Designing a minibinder against the ChsH2 OB-fold domain

We start with a helical minibinder of 64 residues, laid across the strands of a bacterial ChsH2 C-terminal OB-fold domain-containing protein.

The target sequence: MDQVFLHRYDNEFLAGIAARELRIAVDRRTGAALGYHERAWCARDDAGVAWKRASGRAVLLSYTVTRRPYSPDFPVPLVHGLVELEEGPQLVCRIVGTAPEAVTAAMALKADYDDKGLVFRRARAAARTEQA

The starting binder sequence: SYLILLLLALKEAGYDVDVENVKEESYPDMSPEEAIEKGKEYVPDDKKEGVEEIFKQFKKYFFQ

This is the structural model for those sequences.
Amino acid sequence: MDQVFLHRYDNEFLAGIAARELRIAVDRRTGAALGYHERAWCARDDAGVAWKRASGRAVLLSYTVTRRPYSPDFPVPLVHGLVELEEGPQLVCRIVGTAPEAVTAAMALKADYDDKGLVFRRARAAARTEQA
Amino acid sequence: SYLILLLLALKEAGYDVDVENVKEESYPDMSPEEAIEKGKEYVPDDKKEGVEEIFKQFKKYFFQ
Repeated sequence: MDQVFLHRYDNEFLAGIAARELRIAVDRRTGAALGYHERAWCARDDAGVAWKRASGRAVLLSYTVTRRPYSPDFPVPLVHGLVELEEGPQLVCRIVGTAPEAVTAAMALKADYDDKGLVFRRARAAARTEQA
Repeated sequence: SYLILLLLALKEAGYDVDVENVKEESYPDMSPEEAIEKGKEYVPDDKKEGVEEIFKQFKKYFFQ
């Protein structure tokens, strides 16, 4: 089965968001962070995966601005970005609090939570420390 | 851009797509349906059937 498993968000991830906590899956044996879609989930039973609290620090890898309205509940313009968590996993999420024209690649981000769920905001401190 | 948003979603879903140097002006604005069809050009033939499902799942979480 090649399903994209965003429905895994229905369990541990969504419970975290309701508690204002960003959760990531880790390989219980190695402690390594797993991508939200990573095929290793399909090869493990639940005993092989644990969930932990992520720091919420991230960097912006790429983004787009949606200016064509989709729904009245999501007024345009909208900024969505692919963010990379400090722990390694990547996810697409709304970027809020920064005008679309001021959003830049490599921007440091921090997780926050609004009435629709998880968002990322520009952070004052860099999510990535001084590595090349 | 719905096409770029789809490419970001494909990247999260583990597809081998290049999203780090995407520029809005290089991708025409299009409807979600047009973006799904165009986005299939970015994945191997055996993965094309999943592109629409990936976008529908991401729309559920981004536009609900």

Every structure and binding effect here comes from computation, without measurement, and could be mistaken.

The binder's S1 hydrogen-bonds to the target strand at T64 and V65, and its first helix runs from target R68 across to L91 and V92. Its third helix offers aromatic side chains to target L6, Y9, Y70 and H80. We compare each step with the best design so far, which we call the template.

Step 1. Y to E at position 61 is likely a wash. In the binder's third helix, the tyrosine rests against target L6 and Y9, whereas the glutamate forms a salt bridge with target R8. The charge pair may make up for the lost ring. The template stays as it is.

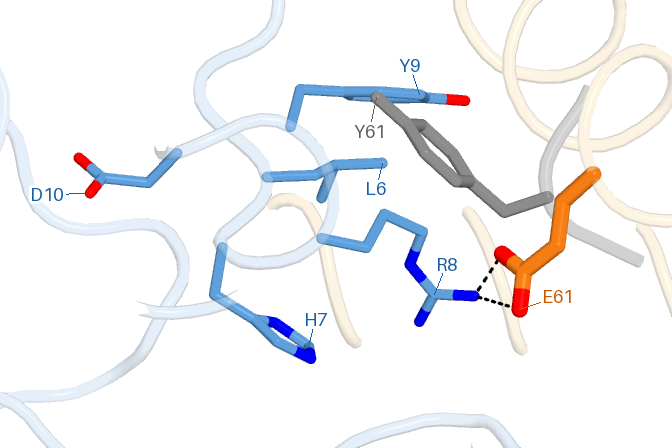
Y to E at position 61 near target L6, R8 and Y9, with the old side chain gray, the new one orange and the target's residues blue. The close-ups each come from a single predicted structure, whose polar contacts are dashed; the text follows the consensus of the predictions, so the two can differ.

Step 2. Applied to the template, F to V at position 63 is predicted to be binding-neutral. This third-helix ring lies against target Y70, L78 and H80, while valine only grazes target F74 and K116. New contacts elsewhere, including binder L8 with target S62, may compensate. We keep the phenylalanine.

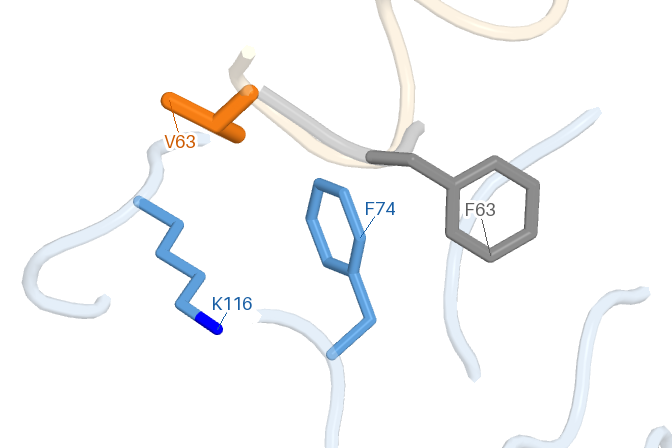
F to V at position 63 with target F74 and K116, the old binder overlaid on the new pose.

Step 3. Binding with E to Y at position 12 is predicted to worsen. The first-helix glutamate touches target L91 and hydrogen-bonds to the backbone of V92. Tyrosine reaches further, to target F5, Y36, H37 and Q90, but gives up that bond, and binder V19 loses its bond to target S62. A well-placed polar group seems to matter more here than a broad surface, and the glutamate stays.

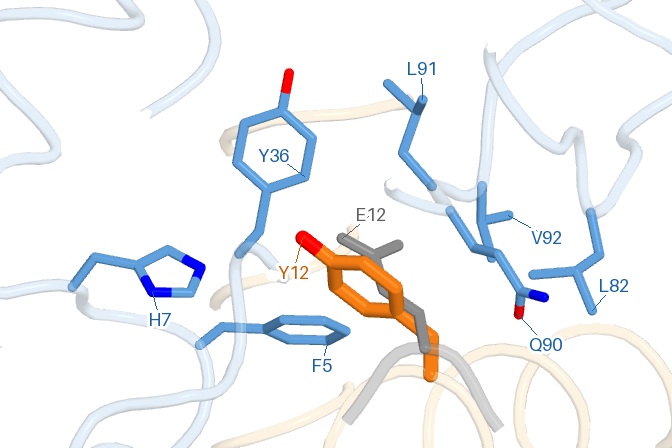
E to Y at position 12 among target F5, Y36, Q90, L91 and V92.

Step 4. Y to N at position 61 likely makes little difference. The small amide gives up the ring's contact with target Y9 and only brushes L6, while binder Y2 gains contact with target Y70. Together with step 1, this suggests that the starting design does not depend on this ring. The template is unchanged.

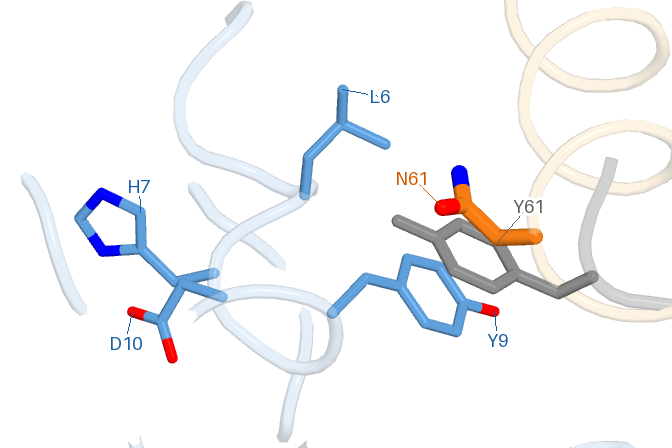
Y to N at position 61 beside target L6 and Y9.

Step 5. Applied together, E to K at position 12 and S to A at position 31 are predicted to disfavor binding strongly. Lysine trades target L91 and the V92 bond for Q90, and the loop alanine meets target Y70 where serine skims R68. The binder shifts, losing the bonds from its S1 and Y2 to target V65 and R68. Charge reversal is a plausible cause, though we cannot separate the substitutions, and neither is kept.

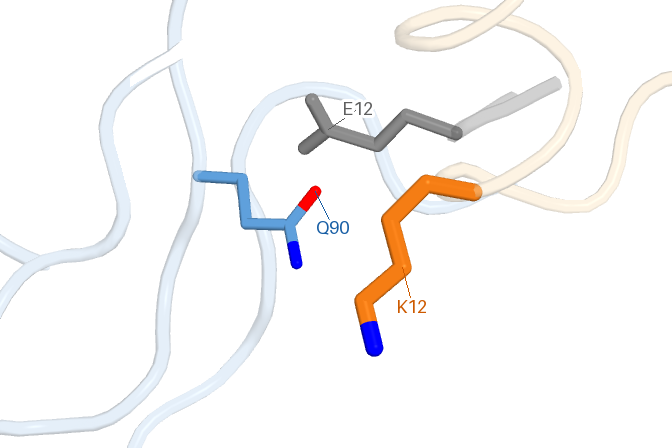
E to K at position 12 with target Q90, the old binder overlaid on the new pose.

Step 6. Binding with V to L at position 22 is expected to hold. This loop valine hardly reaches target S62, and leucine finds no lasting contact, so there is probably little to gain or lose. We leave the valine in place.

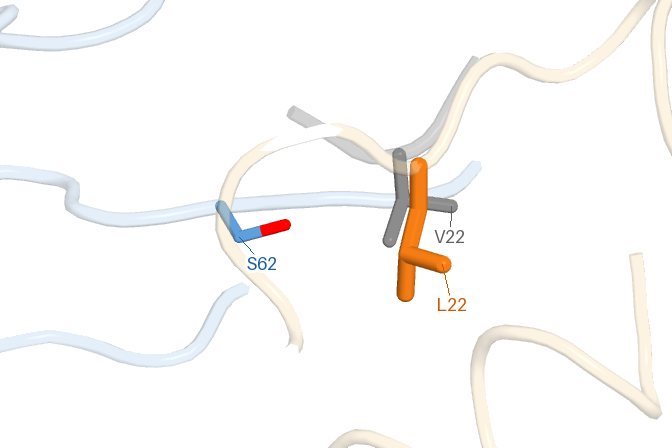
V to L at position 22 near target S62.

Step 7. S to L at position 1, with E to V at position 20, is likely a large setback. The variant has no reliable placement on the target, so we cannot read its contacts. The loop glutamate has no stable contact to lose, whereas the serine bonds to target T64 and V65. That casts suspicion on position 1 without proving the case. Both are dropped.

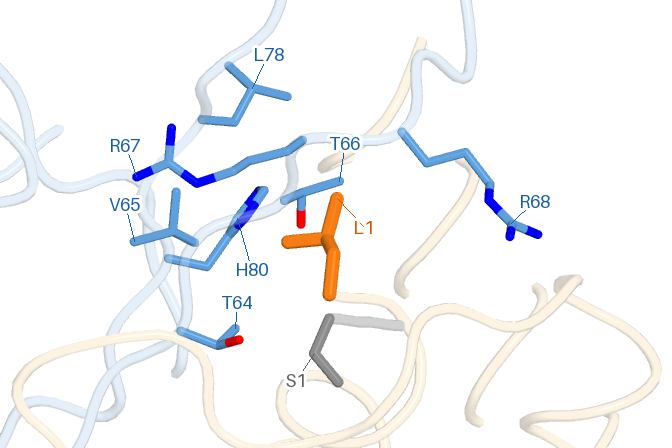
S to L at position 1 near target T64, V65 and T66, the variant overlaid on the earlier design's pose.

Step 8. Applied to the template, S to T at position 31 and K to L at position 59 are predicted to favor binding. Threonine settles against target R68, which serine only skims. In the third helix, leucine takes over the lysine's contact with target Y70, offering the ring an uncharged, greasy partner. Binder Y2 also gains contact with that tyrosine and a hydrogen bond to its backbone. We cannot divide the credit, and the pair goes forward as the new template.

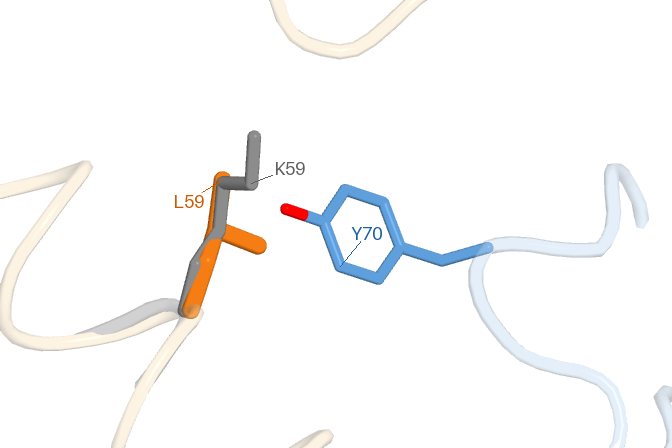
K to L at position 59 against target Y70.

Step 9. Binding with L to M at position 59 holds in the model. Both side chains lie against target Y70, which seems to accept either medium-sized hydrophobic partner. Leucine remains.

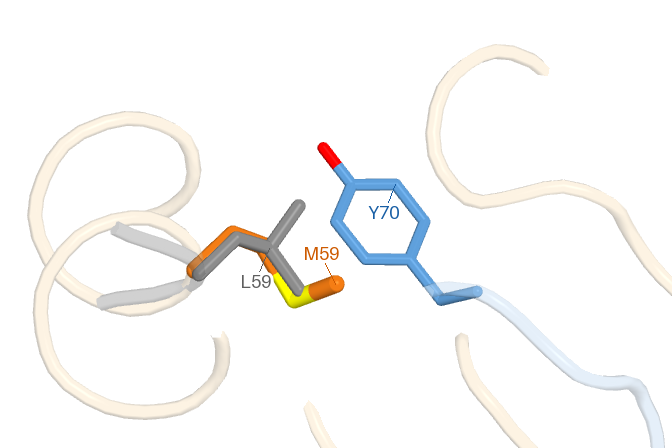
L to M at position 59 against target Y70.

Step 10. A to M at position 13, with P to V at position 32, is likely an even trade. Methionine extends from the first helix onto target L6, which alanine scarcely reaches. In the second helix, valine meets target Y70 just as proline does. Binder F62 loses contact with target R8, perhaps offsetting any gain, and we take neither substitution forward.

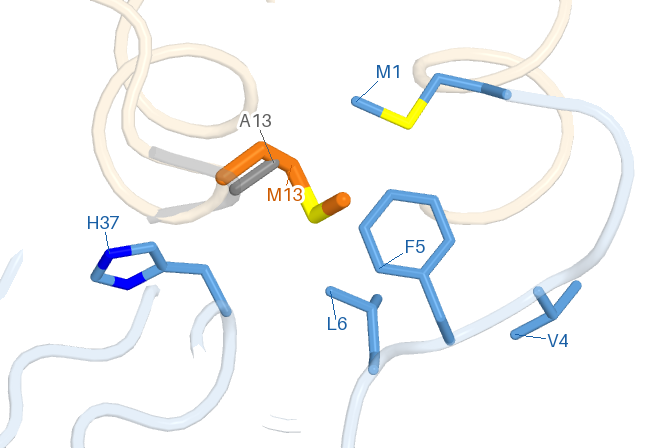
A to M at position 13 near target V4, L6 and H37.

Step 11. Applied to the template, F to H at position 62 is predicted to favor binding. The third-helix phenylalanine here leans on target R8, while histidine makes only light contact with target R8, F74, V92 and C93. Binder E12 gains contact with target V92. A smaller, more polar ring may suit the arginine's surroundings and let the glutamate settle, although the histidine's own contacts do not explain the gain. This becomes the template.

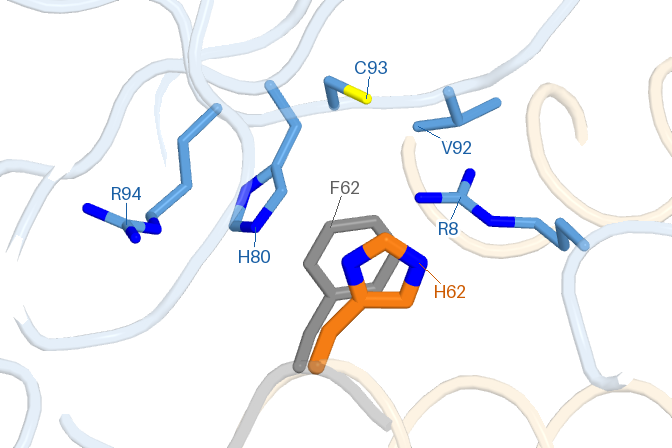
F to H at position 62 among target R8, H80, V92 and C93.

Step 12. Binding with L to I at position 8 and F to L at position 63 is predicted to worsen sharply. The branched isoleucine, in the first helix, leaves target Y63 for V92. Leucine at 63 keeps target Y70, F74 and H80 but misses S71 and L78, and binder Q57 and Y61 both lose target Y9. Since valine at 63 is tolerated in step 2, position 8 is suspect, but that comparison uses an earlier template. We keep neither.

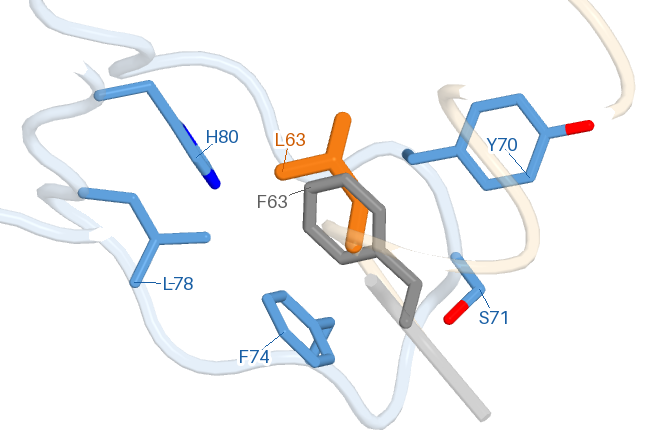
F to L at position 63 among target Y70, S71, F74, L78 and H80.

Step 13. E to A at position 12, with H to F at position 62, is likely a setback. In this template the glutamate touches target L6, L91 and V92, bonds to the V92 backbone and forms a salt bridge with target R8. Alanine retains only L91. The phenylalanine rests on target V92, but it also undoes step 11, so both substitutions may contribute. The template stands.

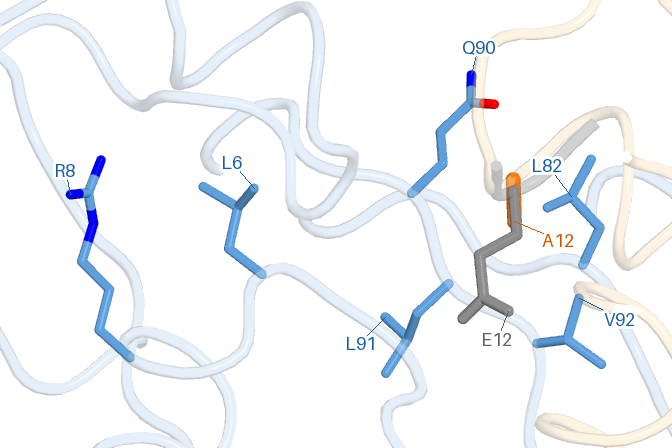
E to A at position 12 near target L6, R8, L91 and V92.

Step 14. Applied to the template, Q to A at position 64 is computed to be binding-neutral. The binder's last residue only brushes target F74 in either form, so its side chain probably contributes little. Glutamine stays.

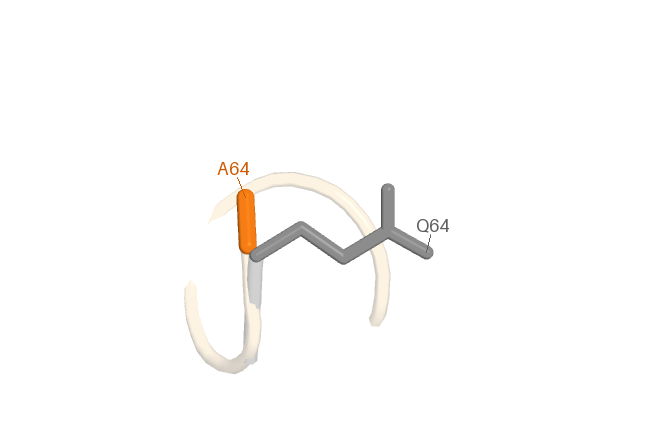
Q to A at position 64, with no target residue close enough to be drawn.

Step 15. Binding with D to E at position 29 is expected to hold. The loop aspartate forms a salt bridge with target R68, while the longer glutamate lies against target R67 instead. That particular bridge appears dispensable when an acid remains near these arginines. We retain the aspartate.

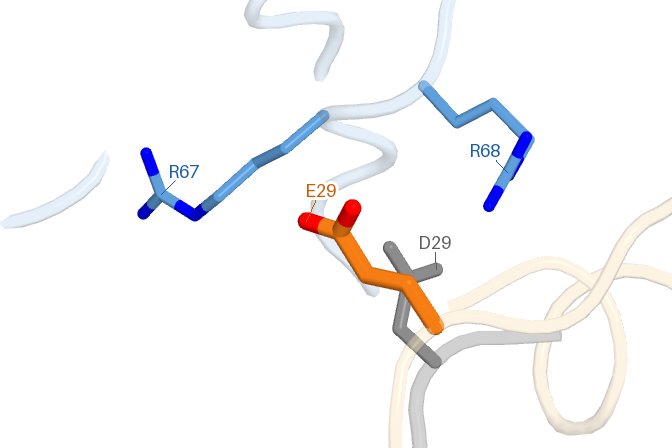
D to E at position 29 beside target R67 and R68.

Step 16. L to A at position 8, with F to L at position 58, is likely a major setback. Alanine loses target Y63 and only grazes L82 and V92, while leucine at 58, in the third helix, keeps the ring's contact with target V92. Binder L5 also loses target T64. Shrinking both side chains may leave the interface underfilled, despite a new hydrogen bond from binder H62 to target R8. Both are discarded.

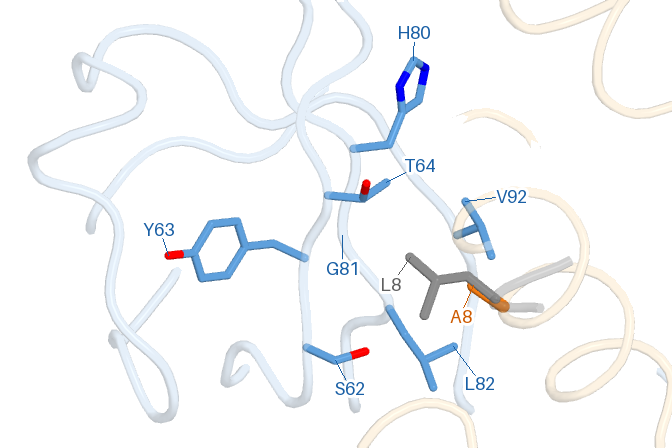
L to A at position 8 near target Y63, L82 and V92.

Step 17. Applied together, S to Y at position 1 and Y to W at position 61 are predicted to disfavor binding. Tyrosine at 1 spreads along target V65 to R68 and bonds to the R68 backbone, but sacrifices the serine's bonds to T64 and V65. Tryptophan keeps target Y9 and loses R8 and L14. Either loss could be responsible, and the template is unchanged.

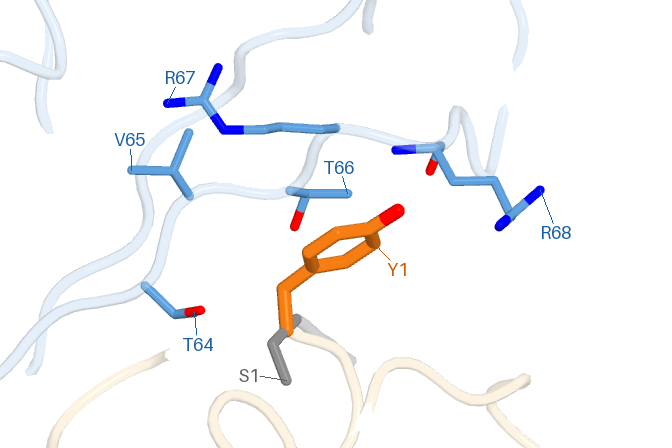
S to Y at position 1 along target T64 to R68.

Step 18. Binding with L to W at position 59 worsens in the model. Tryptophan still meets target Y70, but binder Y2 loses its contact and hydrogen bond there, and binder F63 loses target S71. The large ring probably crowds a site that accommodates leucine or methionine. We keep leucine.

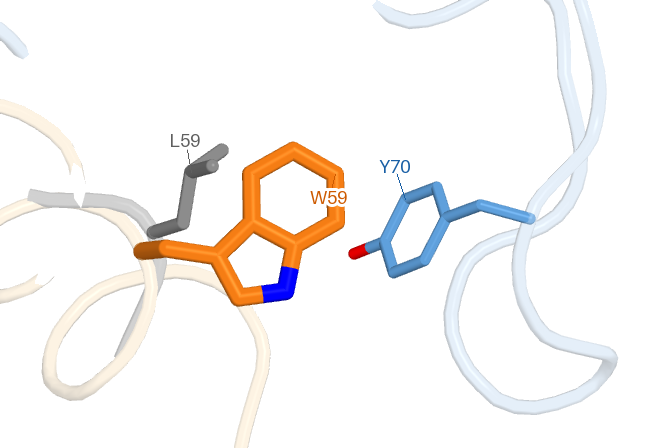
L to W at position 59 against target Y70.

The best design is therefore the template from step 11, carrying S to T at position 31, K to L at position 59 and F to H at position 62. It is predicted to bind far better than the start, and its interface is modelled with confidence.

The final binder sequence: SYLILLLLALKEAGYDVDVENVKEESYPDMTPEEAIEKGKEYVPDDKKEGVEEIFKQFLKYHFQ

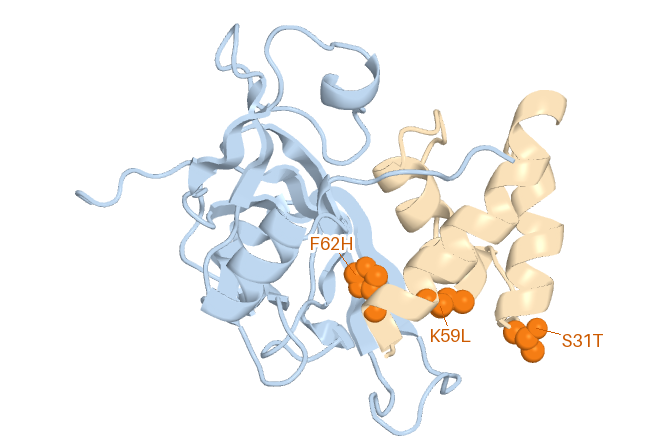
The final complex, with the target pale blue, the binder pale orange and the side chains that differ from the start as orange spheres.

So what does this target want? Along its central strands, the predictions favor a small serine at binder position 1, bonded to target T64 and V65, and leucine at 8 against target Y63, although both are changed only in paired substitutions. They favor glutamate at 12, which reaches target R8 and the V92 backbone, and histidine over phenylalanine at 62.

Around target R68 and Y70, the predictions favor a medium-sized hydrophobic residue at binder position 59, alongside threonine at 31, with room left for binder Y2. Binder F58 and F63 supply further hydrophobic contact, while positions 22, 29, 61 and 64 tolerate some change. They argue against bulk at 1, tryptophan at 59, and giving up the leucine at 8 or the acid at 12, even when a replacement touches more of the target.